Designing a minibinder against an Mce-associated membrane protein

Our target is an Mce-associated membrane protein from Actinomycetes.

Target sequence: MAVPACGSGTTSNPPSGTVQPTVQAPTSVASTTALSVVDRAKQDALASYRGMWQDFVSAGTTSDWQSPKLGEHATGIALTNLTHGLRTDSDSGLVTKGQPILNPTVSSVDPSDNPSKIVVSDCGDSSQWLKYRADNGQLADTPGGRRLINAIVERQVDGVWRVSDFGVHDLGTC

Starting binder: MKPKVTDVEVEKQGDYTFVLFKYRDKDGKVYAGFLRIFEPDKTYLLSMSNLPGFPAFRNDKEIINLVLEALKKQ

In silico complex, binder last:
């Protein structure tokens, strides 16, 4: 009978019938595609937002307002905000040392199911991120603090998310 | 000493006008800055080199007005 295997006191065939289903986990991969897209977009937007500030921090150590790296995570008005900010520091003979403490969150996505525009909200803390005279290294600043930041992060035609605009508000707005 | 704006440089980008400038305060200290103007509704955002770390914007109407006055003289 084709069922002798059932009565065959041979133990349940250990390596096959029980375990091979593990290689069929493709089901779990395909079942959340829409959520994966939105979550991936949020992760990418937040990473680009942080990357923009990292690029700005790095350029600010010499106030290099012409650094091509500033365009890696920023575009449009955001890029102009950064370059003009660094140019004003450069024209004033200032550089920065340190970095901000950031804790950004996504406040909105658009479209909701396949975002191309994500708004980020953050409470940036510049208390450890200070300006110094480039020529003699003297502190030329007072400690900052917490400021509300709103940023628009947009997926570009090359697929890279870049910040297209941001606003940094007054001290104590968060 | 009377505060003064000098060295105005204008750059247009879409609906925005950026005005780079120098500002001398009442104590004679000079800062560089820029004013960002959204032309459709005349929203003004001011950034200056004496702001901590971030390219932060402030609502200093007196400095904004001095920049706008200097811009008119261009």
């Amino acid at each position: 009978m084709a069922v002798p295997a059932c009565g065959s006191g041979t133990t349940s065939n250990p390596p096959s019938g029980t375990v091979q289903p593990t290689v069929q986990a493709p089901t779990s991969v395909a079942s959340t595609t829409a959520l994966s897209v939105v979550d991936r977009a949020k992760q990418d937007a937040l990473a680009s937002y942080r990357g923009m500030w990292q690029d700005f921090v790095s350029a600010g150590t010499t106030s290099d307002w012409q650094s091509p790296k500033l365009g890696e995570h920023a575009t449009g008005i955001a890029l102009t905000n950064l370059t003009h900010g660094l140019r004003t520091d450069s024209d004033s003979g200032l550089v920065t040392k340190g970095q901000p403490i950031l804790n950004p969150t996504v406040s909105s996505v658009d479209p909701s199911d396949n975002p191309s525009k994500i708004v980020v909200s953050d409470c940036g803390d510049s208390s450890q991120w200070l300006k110094y005279r480039a020529d003699n290294g003297q502190l030329a600043d007072t400690p900052g603090g917490r400021r509300l930041i709103n940023a628009i992060v947009e997926r570009q035609v090359d697929g890279v998310w870049r910040v297209s605009d941001f606003g940094v508000h007054d001290l104590g707005t968060c | 000493m009377k505060p003064k704006v000098t060295d105005v440089e204008v750059e247009k980008q879409g609906d925005y006008t950026f005005v780079l400038f120098k500002y001398r305060d009442k104590d004679g200290k000079v800062y560089a800055g820029f004013l960002r103007i959204f032309e459709p509704d005349k929203t003004y955002l001011l950034s200056m080199s004496n702001l901590p770390g971030f390219p932060a914007f402030r609502n200093d109407k007196e400095i904004i007005n001095l920049v706008l006055e200097a811009l008119k003289k261009q």

All the structures and binding effects here come from computation, and none has been measured.

1. We begin with Phe34Trp/Phe38Tyr, and this candidate is superior to the starting design by the score. Both positions lie on the binder's fourth strand. Phe34 rests against His84 in a target helix, and the larger tryptophan also reaches Asn81 and Thr88. Residue 38 has no lasting contact in either form. The wider coverage may help, but we cannot separate the mutations. Both carry forward.

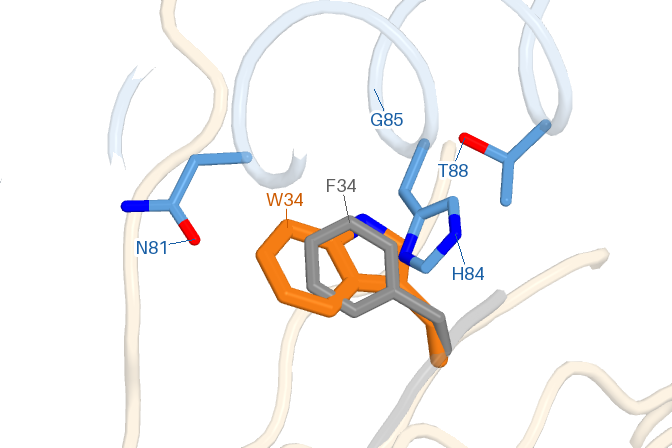
Phe34Trp beside target Asn81, His84, Gly85 and Thr88, with the old side chain gray, the new one orange and target residues blue. Throughout, dashed lines are the polar contacts of just the one model drawn; only those that persist from model to model count as bonds in the text.

2. Phe54Tyr/Ala56Ser, in a binder loop, is far inferior by the score to the best design so far. Phe54 nestles among the target's Trp53, Pro100, Gly124, Ser126, Trp129, Ile149 and Val168. Tyrosine picks up Arg147 but loses Pro100, Gly124 and Ile149, while Ser56 keeps Val168 and lets go of Arg147. Added hydroxyls may sit poorly in this largely nonpolar pocket.

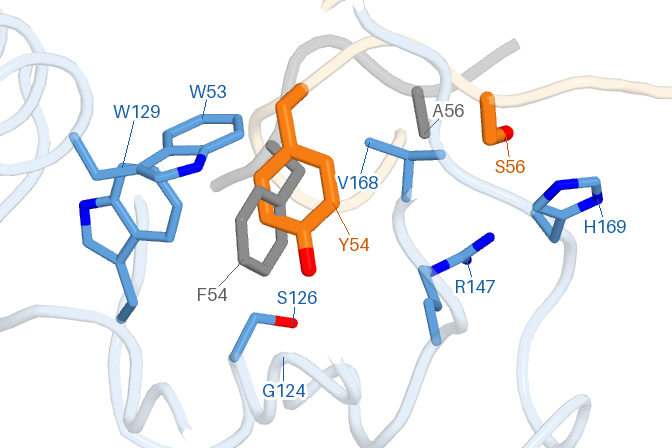
Phe54Tyr/Ala56Ser among target Trp53, Trp129, Arg147 and Val168.

3. With Gly33Arg/Trp34Ala/Arg36Ile/Ser49Leu, the candidate is greatly inferior. The model cannot place it reliably, so we reason from the old contacts. On the fourth strand, Ala34 removes the ring covering target His84, and Ile36 cannot keep arginine's hydrogen bond to Asn81 or salt bridge to Asp165. In the loop, Leu49 lacks the hydroxyl to bond with target Ser92. Arg33 adds bulk near target Thr88. Any of these could be responsible.

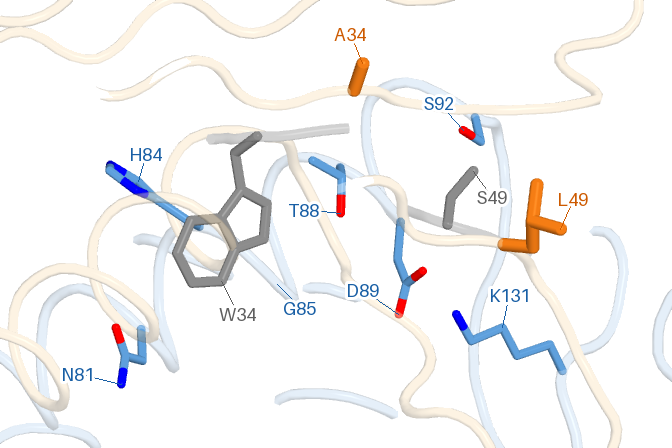
Ser49Leu and Trp34Ala, overlaid on the earlier design's pose, near target His84, Thr88, Ser92 and Lys131.

4. Next is Pro52Lys/Phe54Pro, which the score finds inferior by a wide margin. Residue 52 of the loop trades contact with target Gly144 for a hydrogen bond to Thr142. Pro54 still meets the target's Trp53, Trp129 and Val168 but loses the rest of the pocket, and binder Pro55 slips off target Phe166. The small ring probably leaves too much space unfilled.

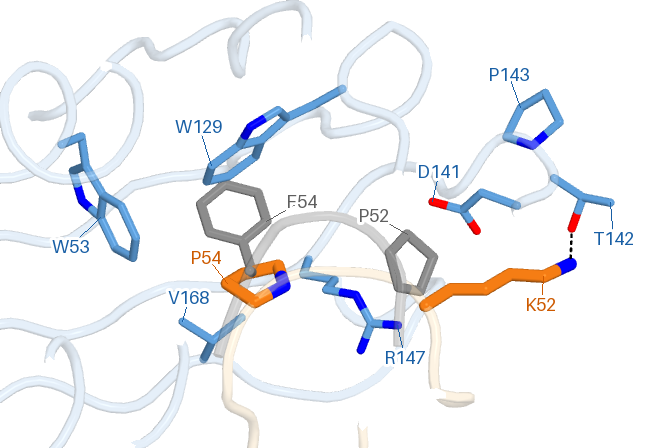
Pro52Lys/Phe54Pro with target Trp53, Trp129, Thr142 and Val168.

5. Glu11Leu/Gln13Asp/Pro52Ser/Ala56Tyr is far inferior, and its position on the target is uncertain. On the binder's second strand, Glu11 had hydrogen-bonded to target His84, and Gln13 to Thr80 and the backbone of Gly76. Leucine cannot make such a bond, and aspartate may be too short. The loop also loses a rigid proline and gains a bulky ring, so the cause stays open.

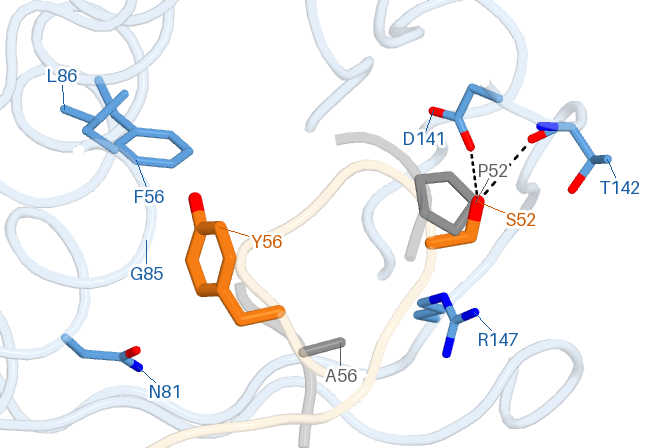
Pro52Ser and Ala56Tyr, shown with target Phe56, Asn81, Thr142 and Arg147.

6. The score rates Glu11Leu/Pro55Glu as much inferior. Again we have no trustworthy arrangement to inspect. Pro55 in the loop had lain against the target's aromatic Trp53, Phe56 and Phe166, surroundings likely to suit its ring better than a charge. But Leu11 also gives up the hydrogen bond to target His84, so either mutation may matter.

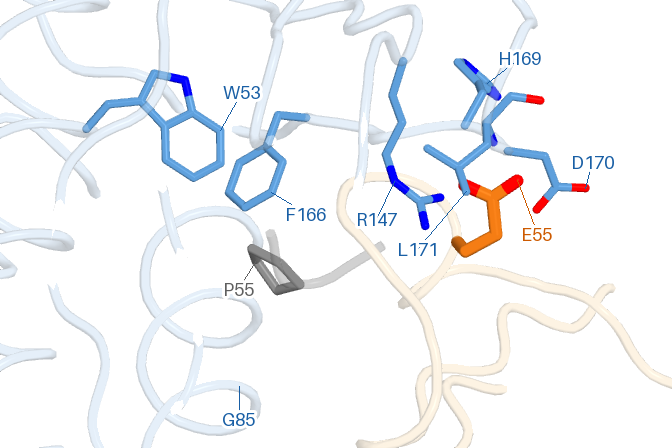
Pro55Glu, superimposed on the earlier design's pose, near target Trp53, Arg147 and Phe166.

7. Arg36Ala/Pro52Glu comes out far inferior. Glu52 gains hydrogen bonds to target Ser126 and, through backbone, Lys131, plus a salt bridge to Arg147. Ala36, however, abandons the target's Ile77, Asn81 and Asp165. Elsewhere, binder Glu9 loses its salt bridge to Arg87, and Glu11 its bond to His84. Arg36 may anchor the sheet in a way that new loop contacts cannot replace.

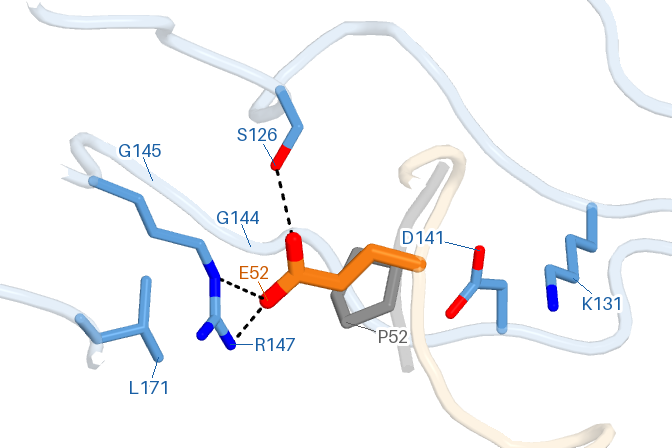
Pro52Glu beside target Ser126, Lys131, Gly144 and Arg147.

8. For Phe54Val/Ala56Pro, the score gives a greatly inferior result. The model finds no dependable fit. Valine is nonpolar but probably too small to span the pocket from target Trp53 to Ile149. Proline at 56 also constrains the backbone just before binder Phe57, which had formed a main-chain hydrogen bond with target Val168.

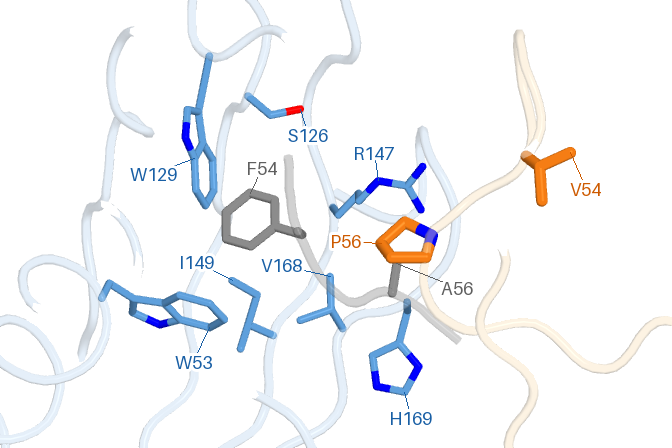
Phe54Val/Ala56Pro, laid over the earlier design's pose, among target Trp53, Trp129, Ile149 and Val168.

9. Gln13Asn/Tyr16Ile/Phe18Leu/Gly33Gln is far inferior by the score, with no clear placement. On the third strand, Tyr16 had leaned on target Ile77, and Phe18 on Ile77, Thr80 and His84. Smaller side chains may leave gaps along that helix, and Asn13 has less reach toward target Gly76 and Thr80. Gln33 fills a spot where glycine only grazed target Thr88.

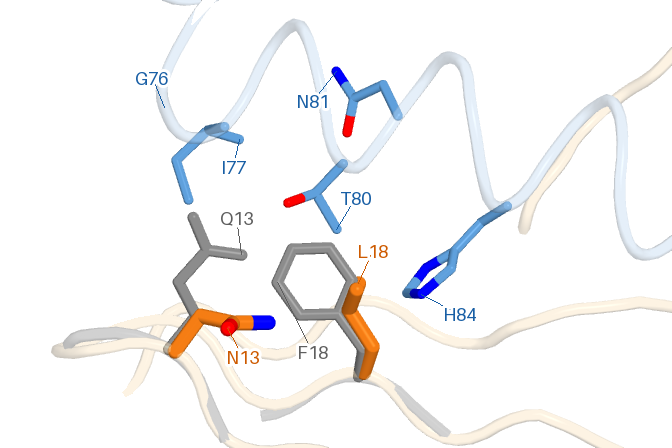
Phe18Leu and Gln13Asn, overlaid on the earlier design's pose, along target Gly76, Ile77, Thr80 and His84.

10. Now take Trp34Phe/Asn65Asp, which is superior by the score. Phe34 keeps target His84 but gives up Asn81 and Thr88, and residue 65, in the binder's helix, has no stable contact before or after. The contacts do not explain the gain, and they caution us against crediting tryptophan for candidate 1. This becomes the best design so far, with Tyr38 retained.

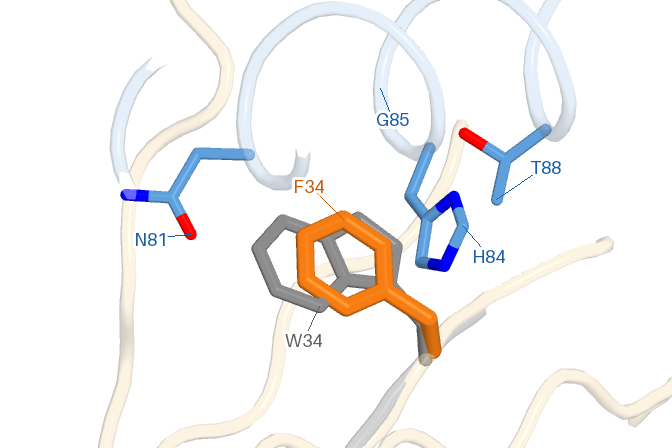
Trp34Phe beside target Asn81, His84, Gly85 and Thr88.

11. Lys22Arg/Phe34Trp proves far inferior. Tryptophan regains the target's Asn81 and Thr88, while residue 22, on the third strand, stays positive and only brushes target Asp91. Nothing in these contacts accounts for so large a drop.

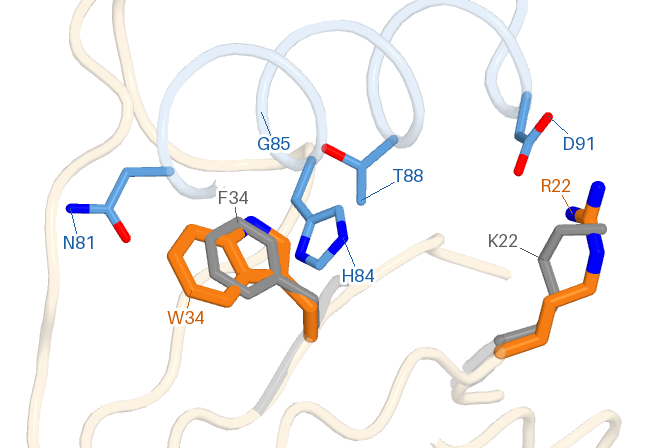
Lys22Arg/Phe34Trp with target Asn81, His84, Thr88 and Asp91.

12. Lys22Arg/Phe34Trp/Leu51Ala/Arg58Ile is superior to the best design so far. Arg22 and Trp34 sit as in candidate 11, so the difference from that candidate lies in the two loop mutations together. Ala51 keeps the backbone hydrogen bond to target Lys131, which needs no large side chain, and residue 58 has no persistent contact either way. Perhaps the loop settles better, though the contacts do not show it. All four mutations carry forward.

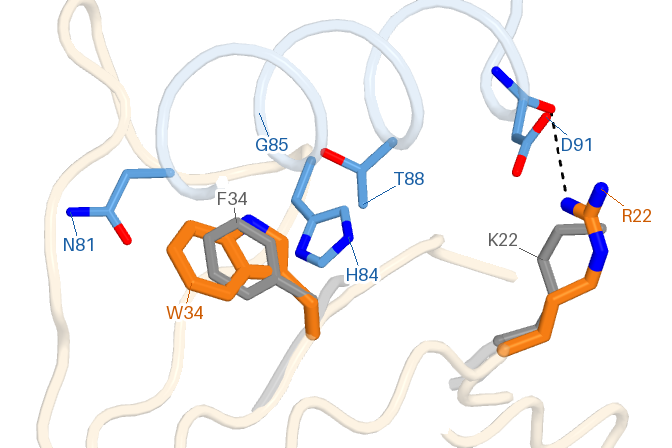
Phe34Trp and Lys22Arg near target Asn81, His84, Thr88 and Asp91.

13. By the score, Gln13Glu/Ala56Tyr is much inferior. Glu13 still bonds to target Thr80 but, lacking glutamine's amide donor, no longer to the Gly76 backbone. Tyr56 gains a hydrogen bond to target Arg147, yet binder Phe57 loses Gly167 and its main-chain bond to Val168, and binder Arg36 loses its bond to Asn81. The large ring may pry the loop off the target strand.

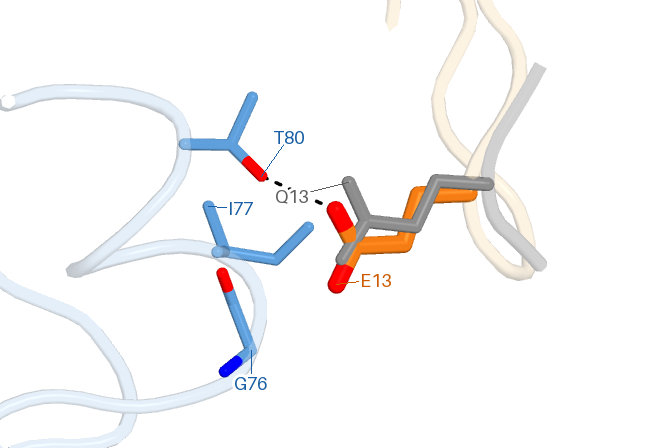
Gln13Glu next to target Gly76, Ile77 and Thr80.

14. Glu9Tyr/Gln13Glu/Phe54Asp/Ala56Leu yields a far inferior candidate that the model cannot seat with certainty. Asp54 would put a small, charged group in the mostly nonpolar pocket, and Leu56 may crowd target Val168. On the second strand, Tyr9 cannot form the salt bridge to target Arg87, and Glu13 again lacks the amide. We cannot apportion the loss.

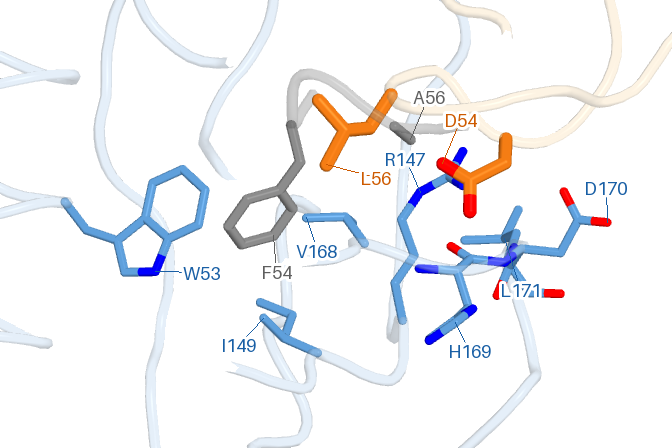
Phe54Asp and Ala56Leu, superimposed on the earlier design's pose, near target Trp53, Arg147, Ile149 and Val168.

15. On the third strand, Leu20Glu/Arg22Tyr is inferior by a large margin. Leu20 lies against target His84. Glutamate adds a hydrogen bond there and touches Arg87, but brings its negative charge close to Asp91. Tyr22 only skims that aspartate and removes a positive charge beside it. Repulsion plausibly outweighs the new bond.

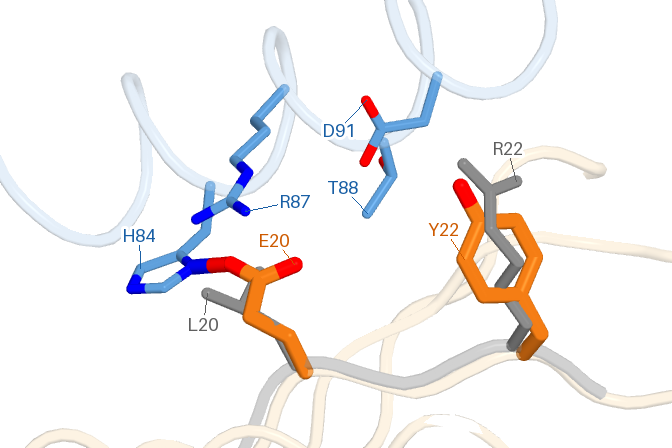
Leu20Glu/Arg22Tyr facing target His84, Arg87, Thr88 and Asp91.

16. Gln13Leu/Tyr16Phe/Arg22Lys/Ala51Asp is about level by the score, so the best design so far stands. Leu13 loses its hydrogen bonds but lies against target Gly76 and Ile77, and Phe16 keeps Ile77. Lys22 meets target Asp91 more fully, while Asp51 loses the backbone bond to Lys131. Gains and losses may cancel, but Gln13's hydrogen bonds appear dispensable in this combination.

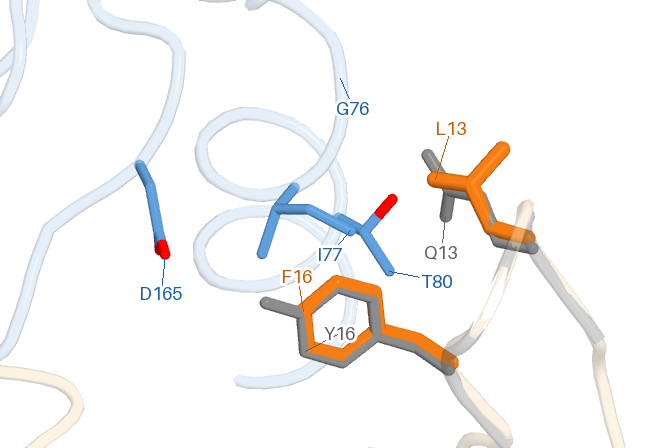
Gln13Leu and Tyr16Phe with target Gly76, Ile77, Thr80 and Asp165.

17. Tyr16Glu/Arg22Leu/Ala32Trp/Ala56Leu is far inferior, and its fit is unresolved. Ala32, on the fourth strand, had sat against target Thr88 with a backbone hydrogen bond to Ser92, probably leaving little room for tryptophan. Leu56 enlarges another close-fitting alanine, Glu16 puts a charge beside target Ile77, and Leu22 removes one near Asp91. Any of them may contribute.

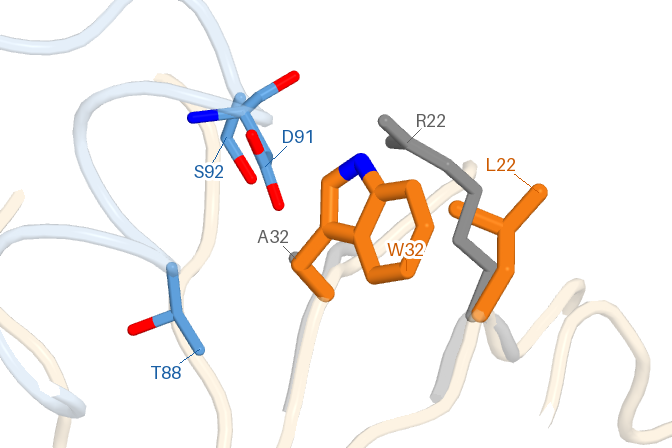
Ala32Trp and Arg22Leu, laid over the earlier design's pose, near target Thr88, Asp91 and Ser92.

The best design overall is candidate 12, carrying Lys22Arg/Phe34Trp/Phe38Tyr/Leu51Ala/Arg58Ile/Asn65Asp. It is far superior to the start by the score, and its interface is predicted with confidence.

Final sequence: MKPKVTDVEVEKQGDYTFVLFRYRDKDGKVYAGWLRIYEPDKTYLLSMSNAPGFPAFINDKEIIDLVLEALKKQ

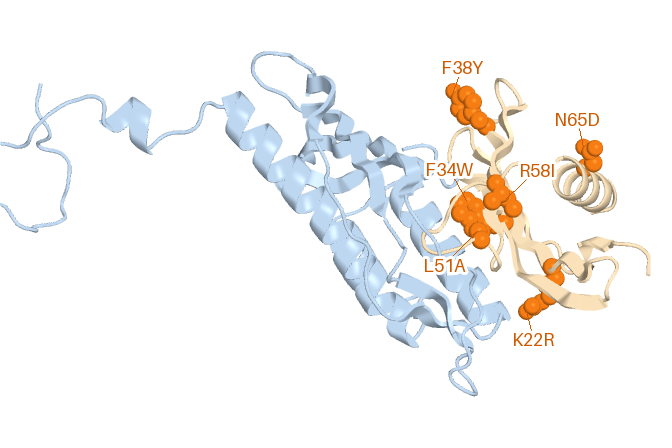
The whole final complex, with the target pale blue, the binder pale orange and side chains that differ from the start as orange spheres.

So what does this target want? Mutations always came in groups, and the gains largely preserved the starting contacts, so our conclusions are inferences. In the binder's loop, the predictions favor Phe54 filling the pocket around target Trp53, Trp129 and Ile149, and Pro55 against the neighboring aromatic rings. They favor a small Ala56, with Phe57 bonded through its backbone to target Val168, and Ser49 bonded to target Ser92.

Along the target's helical face, they favor aromatic rings at binder positions 16 and 18, nonpolar Leu20 and small Ala32. Position 34 takes phenylalanine or tryptophan, depending on the rest of the sequence. The favored polar links join binder Arg36 to Asn81 and Asp165, Glu9 to Arg87, and Glu11 to His84, while position 13 can be glutamine or, in one combination, leucine.

The predictions argue against shrinking Phe54 or making it polar, adding bulk at 32 or 56, removing Arg36, and placing negative charge near target Asp91. They favor keeping these existing fits over trading them for an extra hydrogen bond.